# Mutations in a nanobody against L-rhamnose mutarotase

The target is an actinomycete L-rhamnose mutarotase, an enzyme that interconverts the anomers of L-rhamnose.

Target sequence: MTTRIALALKLPAEALPEYARRHRDMSDDMRTSITAHGGRNFSIFAAPALGVVIVYVEVDRMDLWSRGADTEITKAWWSYMAQIMPTNEDLSPVSTDLDLVFHLD

Starting nanobody: QVQLQESGGGLVQAGGSLRLSCTTSGFWFFISAMSWFRQAPGEEREFVGAITGIKGPTDYADSVKGRFTISRDNAKNTFYLQMNSLKTEDTAVYYCAKANERNIYKDVEAFNYWGQGTQVTVSS

Here is the predicted structure of the unmutated complex.
């Protein structure tokens, strides 16, 4: 069963160019970690007028995806990104879950 | 869809133990703050405890500290409440709950999703 996850992550509008650059330059190890933990169609949409980016990903195995958040590669990525965006105590991004209200295949 | 389902309630004698489970789906369970609340007849829902980070920390209401333990099993997307040294005043319907804001875990009115509840009855 596919879970469609969307999060609004706080990001100051002035940080968007660097945010985008860091994702374009994302290491092969981090890219591989996303797909190896079951992430598909991982997409990020900018909404600078609202002060957020929207992260979207599709996951068929939530247990596999959850293991990815507890990896050293993910922790290193969060620590790196924390330089330019608000984070929680565990360095994960400050975020709000978005409710899925409609889906059409 | 976000789904929360409690189980493990029942009748137990004072001093006994129960373990409640909350099976979850439809959201990124691992990074979410998850909370337990309870409601006795004629009373408002009250906070019991929460796990607020990836590997903790936990927070508990004073009335249950040292007796109740919260844990999660990320492989099963399941959130637990281990209740020891139960007292008759612990009798209530117990609910697991999720807010869409990751760092909100105590304010009943901020919660977006609630399970159906599981009855815990502690007899003297």

The site spans helices, strands and loops, combining a nonpolar patch (L7, W65, A69, W78) with an acidic stretch (D90, D97, D99). The nanobody's CDR1 and CDR2 loops cover the patch, while CDR3 follows the acidic stretch. Numbering is sequential along each chain and follows no antibody scheme. All structures and binding changes are computed, and none is measured at the bench. Each mutant is made from and compared with the baseline, the best design so far.

1. G26T/R102L is a large predicted regression from the baseline. Binder G26 only grazes target T3, whereas R102 rests against target N88 and forms a salt bridge with D90. Leucine cannot make that polar interaction, a plausible cost, although the mutant has no reliable pose and G26T may contribute.

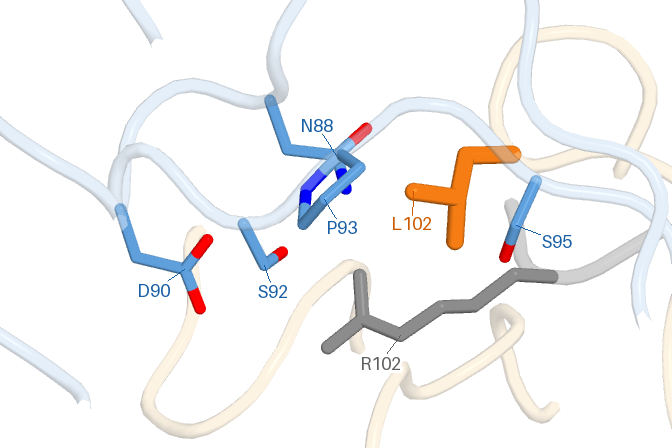
R102L near target N88, D90 and S95, with the old side chain gray, the new one orange and target residues blue. Each close-up shows one of several predicted models, with close polar atoms joined by dashes; a bond that most other predictions lack is treated as absent in the text.

2. Binding after K55P/N100D is predicted to be much weaker. Binder K55 lies near the like-charged target K75, and N100 hydrogen-bonds to target D97 and D99. The new geometry is uncertain, but aspartate may be repelled by those acids, and proline may distort CDR2.

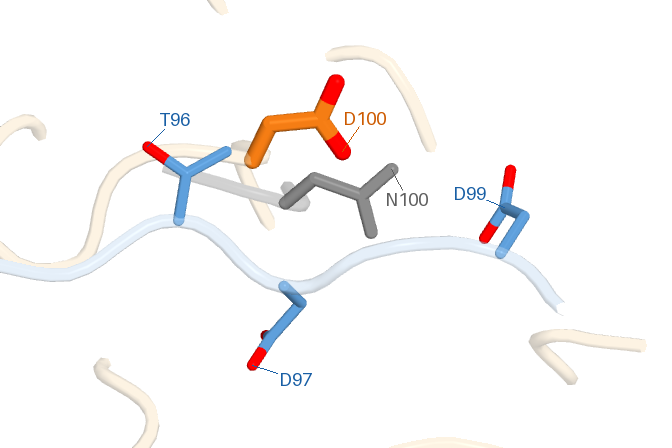
N100D beside target T96, D97 and D99.

3. When I54L/R102S enters the binder, predicted affinity holds, and the baseline stays. Binder position 54 trades packing against target W78 and D90 for A69 and D70, adding a backbone hydrogen bond to D90. Position 102 loses its salt bridge but hydrogen-bonds to target N88 and the S95 backbone, which may compensate.

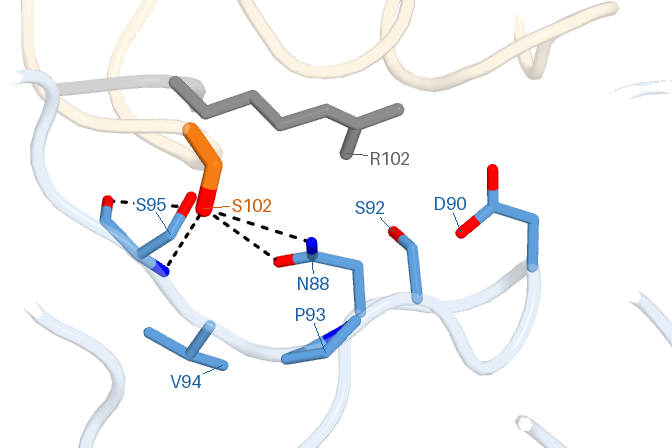
R102S beside target N88, D90 and S95.

4. The computed outcome of S32R is a large loss of engagement. Binder S32, in CDR1, only brushes target D97. Although arginine complements that charge, the mutant cannot be placed with confidence, perhaps because there is too little room for a long side chain.

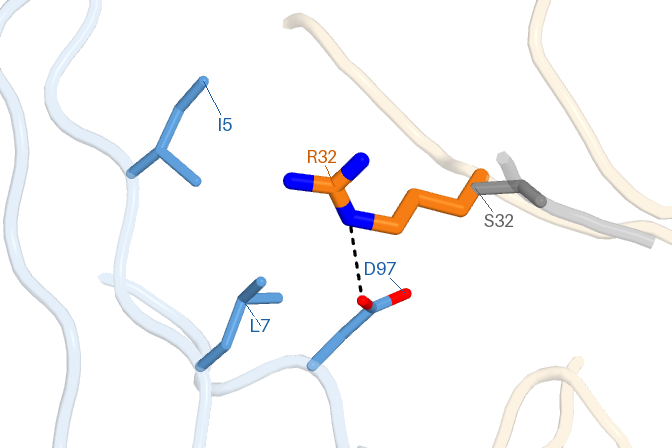
S32R near target I5, L7 and D97.

5. With W28T/N100Q in place, modelled binding is weaker than for the baseline. Binder W28 lies against target L7 and W65, and N100 pairs with the backbone of target D97. No dependable pose emerges. Threonine probably covers the nonpolar patch less well than tryptophan, but this pair does not separate the two mutations.

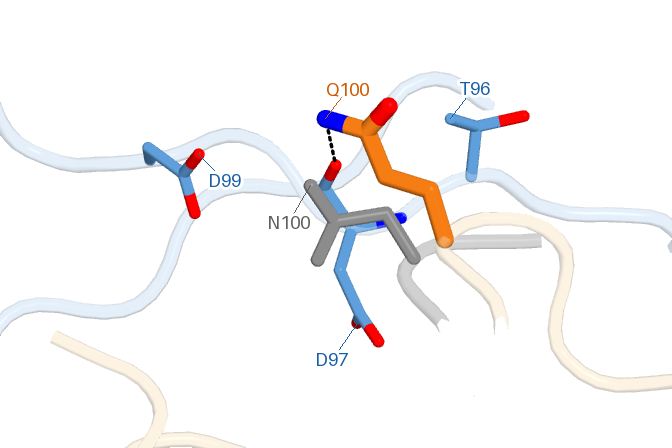
N100Q near target T96, D97 and D99.

6. F30T/N100L registers as a predicted regression. It removes the binder ring that touches target A69 and the amide at the position that hydrogen-bonds to target D99. Leucine may be poorly suited to these acidic surroundings, although the mutant's contacts remain unresolved.

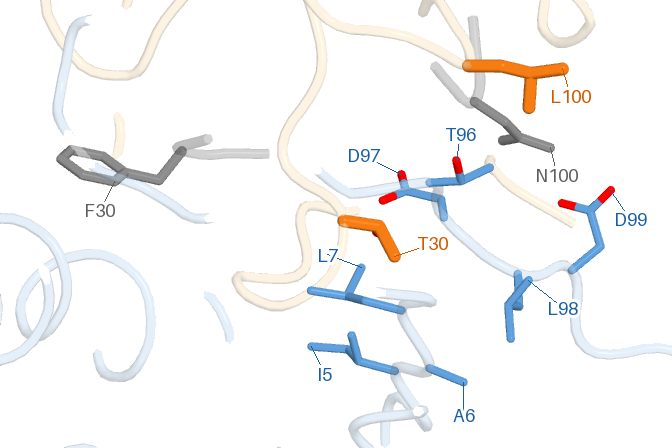
F30T/N100L laid onto the earlier design's pose, with target I5, L7, D97 and D99.

7. Binding after K55L/R102S is expected to be about the same, and neither mutation is kept. Binder L55 packs against target K75, replacing a like-charge pairing, while S102 again hydrogen-bonds to target N88 and S95. Both serine mutants suggest that the salt bridge to target D90 is dispensable when other polar contacts replace it.

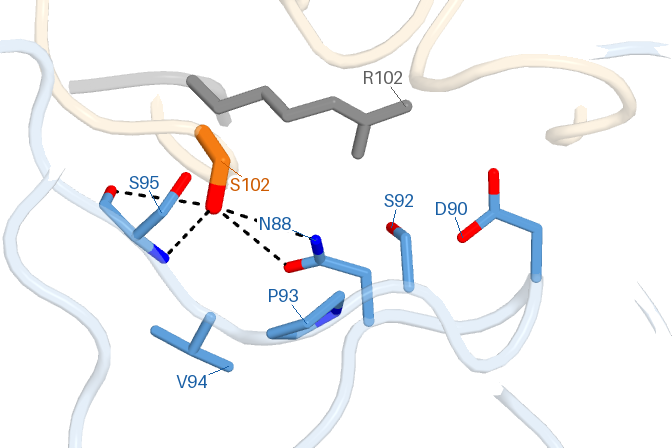
R102S among target N88, D90, V94 and S95.

8. When E101R is introduced, computed affinity falls sharply. Binder E101, in CDR3, touches and hydrogen-bonds to target T96. Reversing its charge may break that bond and crowd positive charge beside binder K98 and R102, though there is no trustworthy pose to confirm this.

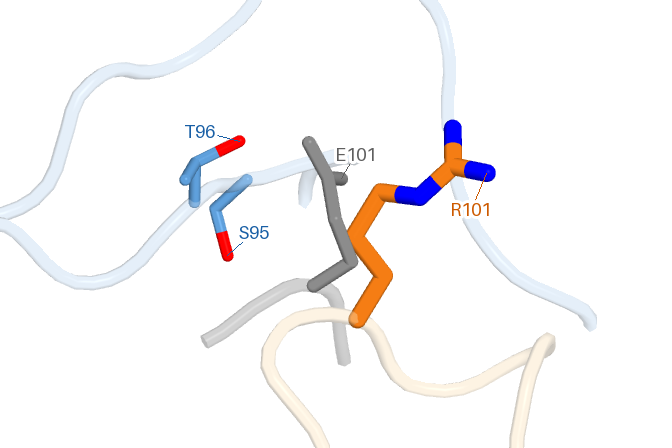
E101R laid onto the earlier design's pose, with target S95 and T96.

9. The predicted outcome of R102N/Y113R is a loss. In the baseline, binder R102 pairs with target D90, and Y113 lies against and hydrogen-bonds to target D99. The mutant's placement is uncertain. Disturbing both CDR3 contacts may cost more than a new arginine can recover.

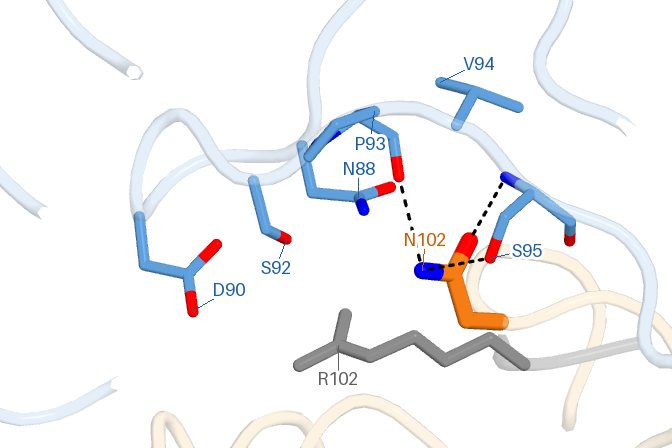
R102N near target N88, D90 and S95.

10. With F30S/N100Q in place, predicted binding is stronger, and this mutant becomes the baseline. Binder position 30 exchanges packing against target A69 for contact with S66 and a hydrogen bond to its backbone. Q100 keeps the backbone pairing with target D97, adds a hydrogen bond to that backbone and reaches T96, but gives up D99. Elsewhere, binder R102 pairs with the target S95 backbone and K55 meets target D70, while E101 stops packing against target T96. Better backbone hydrogen bonding may explain the gain, which neither mutation can claim alone.

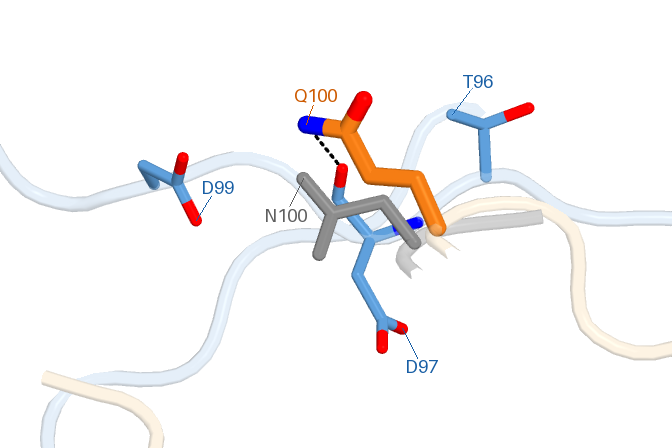
N100Q alongside target T96, D97 and D99.

11. S32R, made on the new baseline, is a large computed regression. Binder S32 still only skims target D97, and arginine again leaves no credible pose. The same result in two backgrounds supports a need for a small residue here.

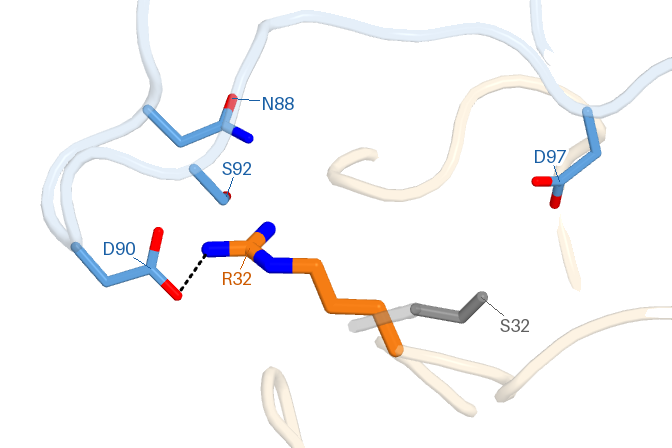
S32R near target N88, D90, S92 and D97.

12. Binding after I54V/F111I is predicted to be stronger, and both mutations are carried forward. Binder V54 touches target A69, D70 and W78, just as I54 does in the preceding baseline. Binder position 111, in CDR3, makes no persistent target contact with either side chain. The contacts do not explain this gain.

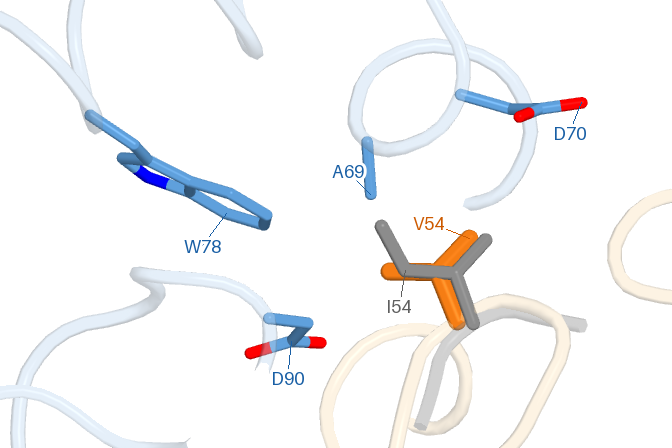
I54V among target A69, D70, W78 and D90.

13. When S30N/Y113L is added, expected affinity drops steeply. Binder S30 hydrogen-bonds to the target S66 backbone, and Y113 to target D99. Leucine lacks tyrosine's hydroxyl, and asparagine may fit less well than serine, so both bonds could be lost, although the mutant's pose is unresolved.

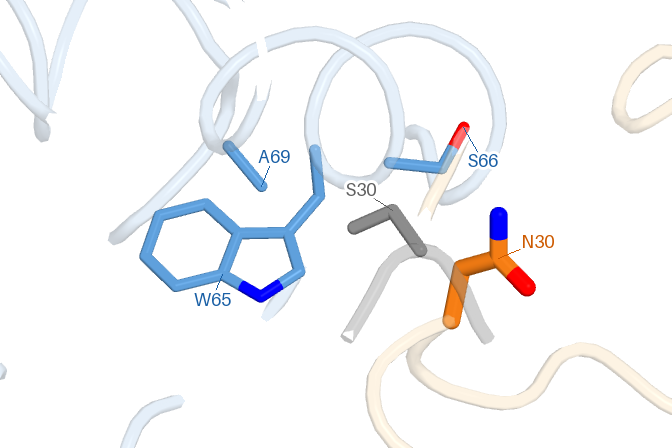
S30N beside target W65, S66 and A69.

14. The modelled outcome of F29P/S30N is a loss of engagement. Binder P29 gains contact with target M62 where F29 has no steady partner, but N30 scarcely reaches target S66, and binder framework residues N74 and N77 lose their hydrogen bonds to it. Binder I31 also shifts from target W78 to L7. New hydrogen bonds from CDR3 to target T96 and D99 apparently fail to offset the loosening around S66.

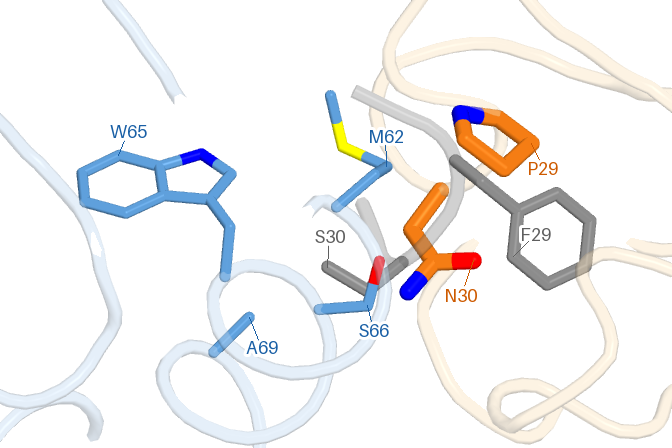
F29P/S30N with target M62, W65, S66 and A69.

15. With P57R in place, predicted binding is about the same as for the baseline, which is retained. Binder P57, in CDR2, has no lasting contact, whereas arginine forms a salt bridge with target E89. Binder I31 and K55 lose their packing against target W78 and D70, respectively, which may cancel the benefit.

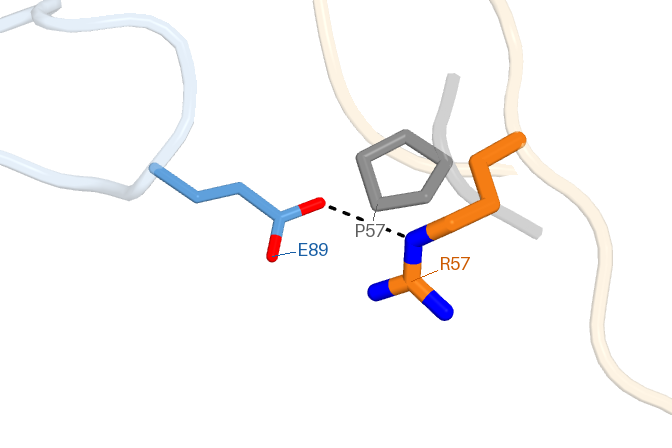
P57R beside target E89.

16. I31T is a predicted improvement on the baseline and is kept. Binder position 31, in CDR1, lies against target W78 before and after, while R102 gains packing against target T96 and D97. The smaller side chain may let CDR3 settle closer, an indirect effect that the local contact alone would not reveal.

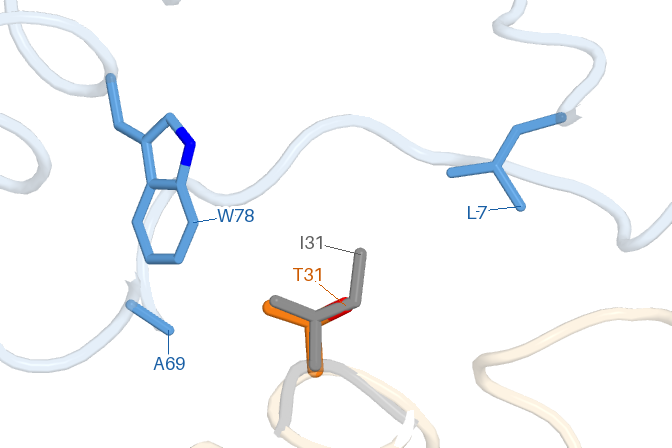
I31T near target L7, A69 and W78.

The best design overall is mutant 16, which carries F30S/I31T/I54V/N100Q/F111I. Its predicted binding is far better than that of the start, and its interface is modelled with moderate confidence.

Final nanobody: QVQLQESGGGLVQAGGSLRLSCTTSGFWFSTSAMSWFRQAPGEEREFVGAITGVKGPTDYADSVKGRFTISRDNAKNTFYLQMNSLKTEDTAVYYCAKAQERNIYKDVEAINYWGQGTQVTVSS

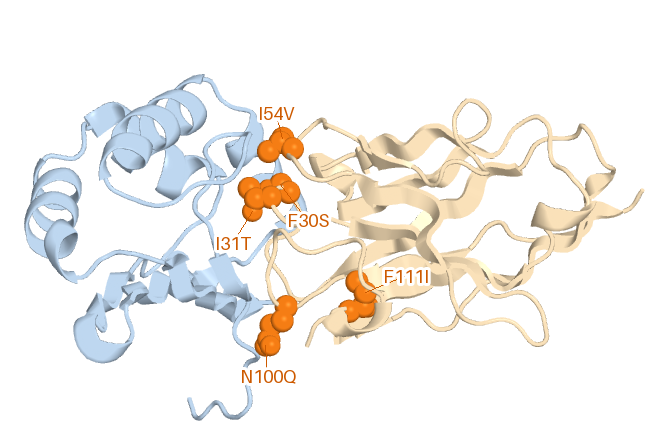
The final complex, with the target pale blue, the binder pale orange and side chains that differ from the start as orange spheres.

On the nonpolar and helical side of the site, the predictions favor a large aromatic at binder position 28, where tryptophan covers target I5, L7 and W65, together with compact residues nearby. Binder S30 sits against target S66, T31 against W78, and V54 against A69, D70 and W78. The binder's framework asparagines N74 and N77 add hydrogen bonds around target M62 and S66, and binder K55 pairs with target D70.

Along the acidic stretch, they favor backbone pairing supported by polar or basic side chains. Binder Q100 and R102 pair with the backbones of target D97 and S95, K98 and R102 form salt bridges with target D97, and Y113 hydrogen-bonds to target D99. Serine appears tolerable at binder position 102 in the starting background.

The predictions most clearly disfavor arginine at binder positions 32 and 101, so an acidic site does not reward positive charge everywhere. With less certainty, since the evidence comes from paired mutations, they also disfavor shrinking binder W28, asparagine at 30, aspartate or leucine at 100, leucine or asparagine at 102, and replacing Y113.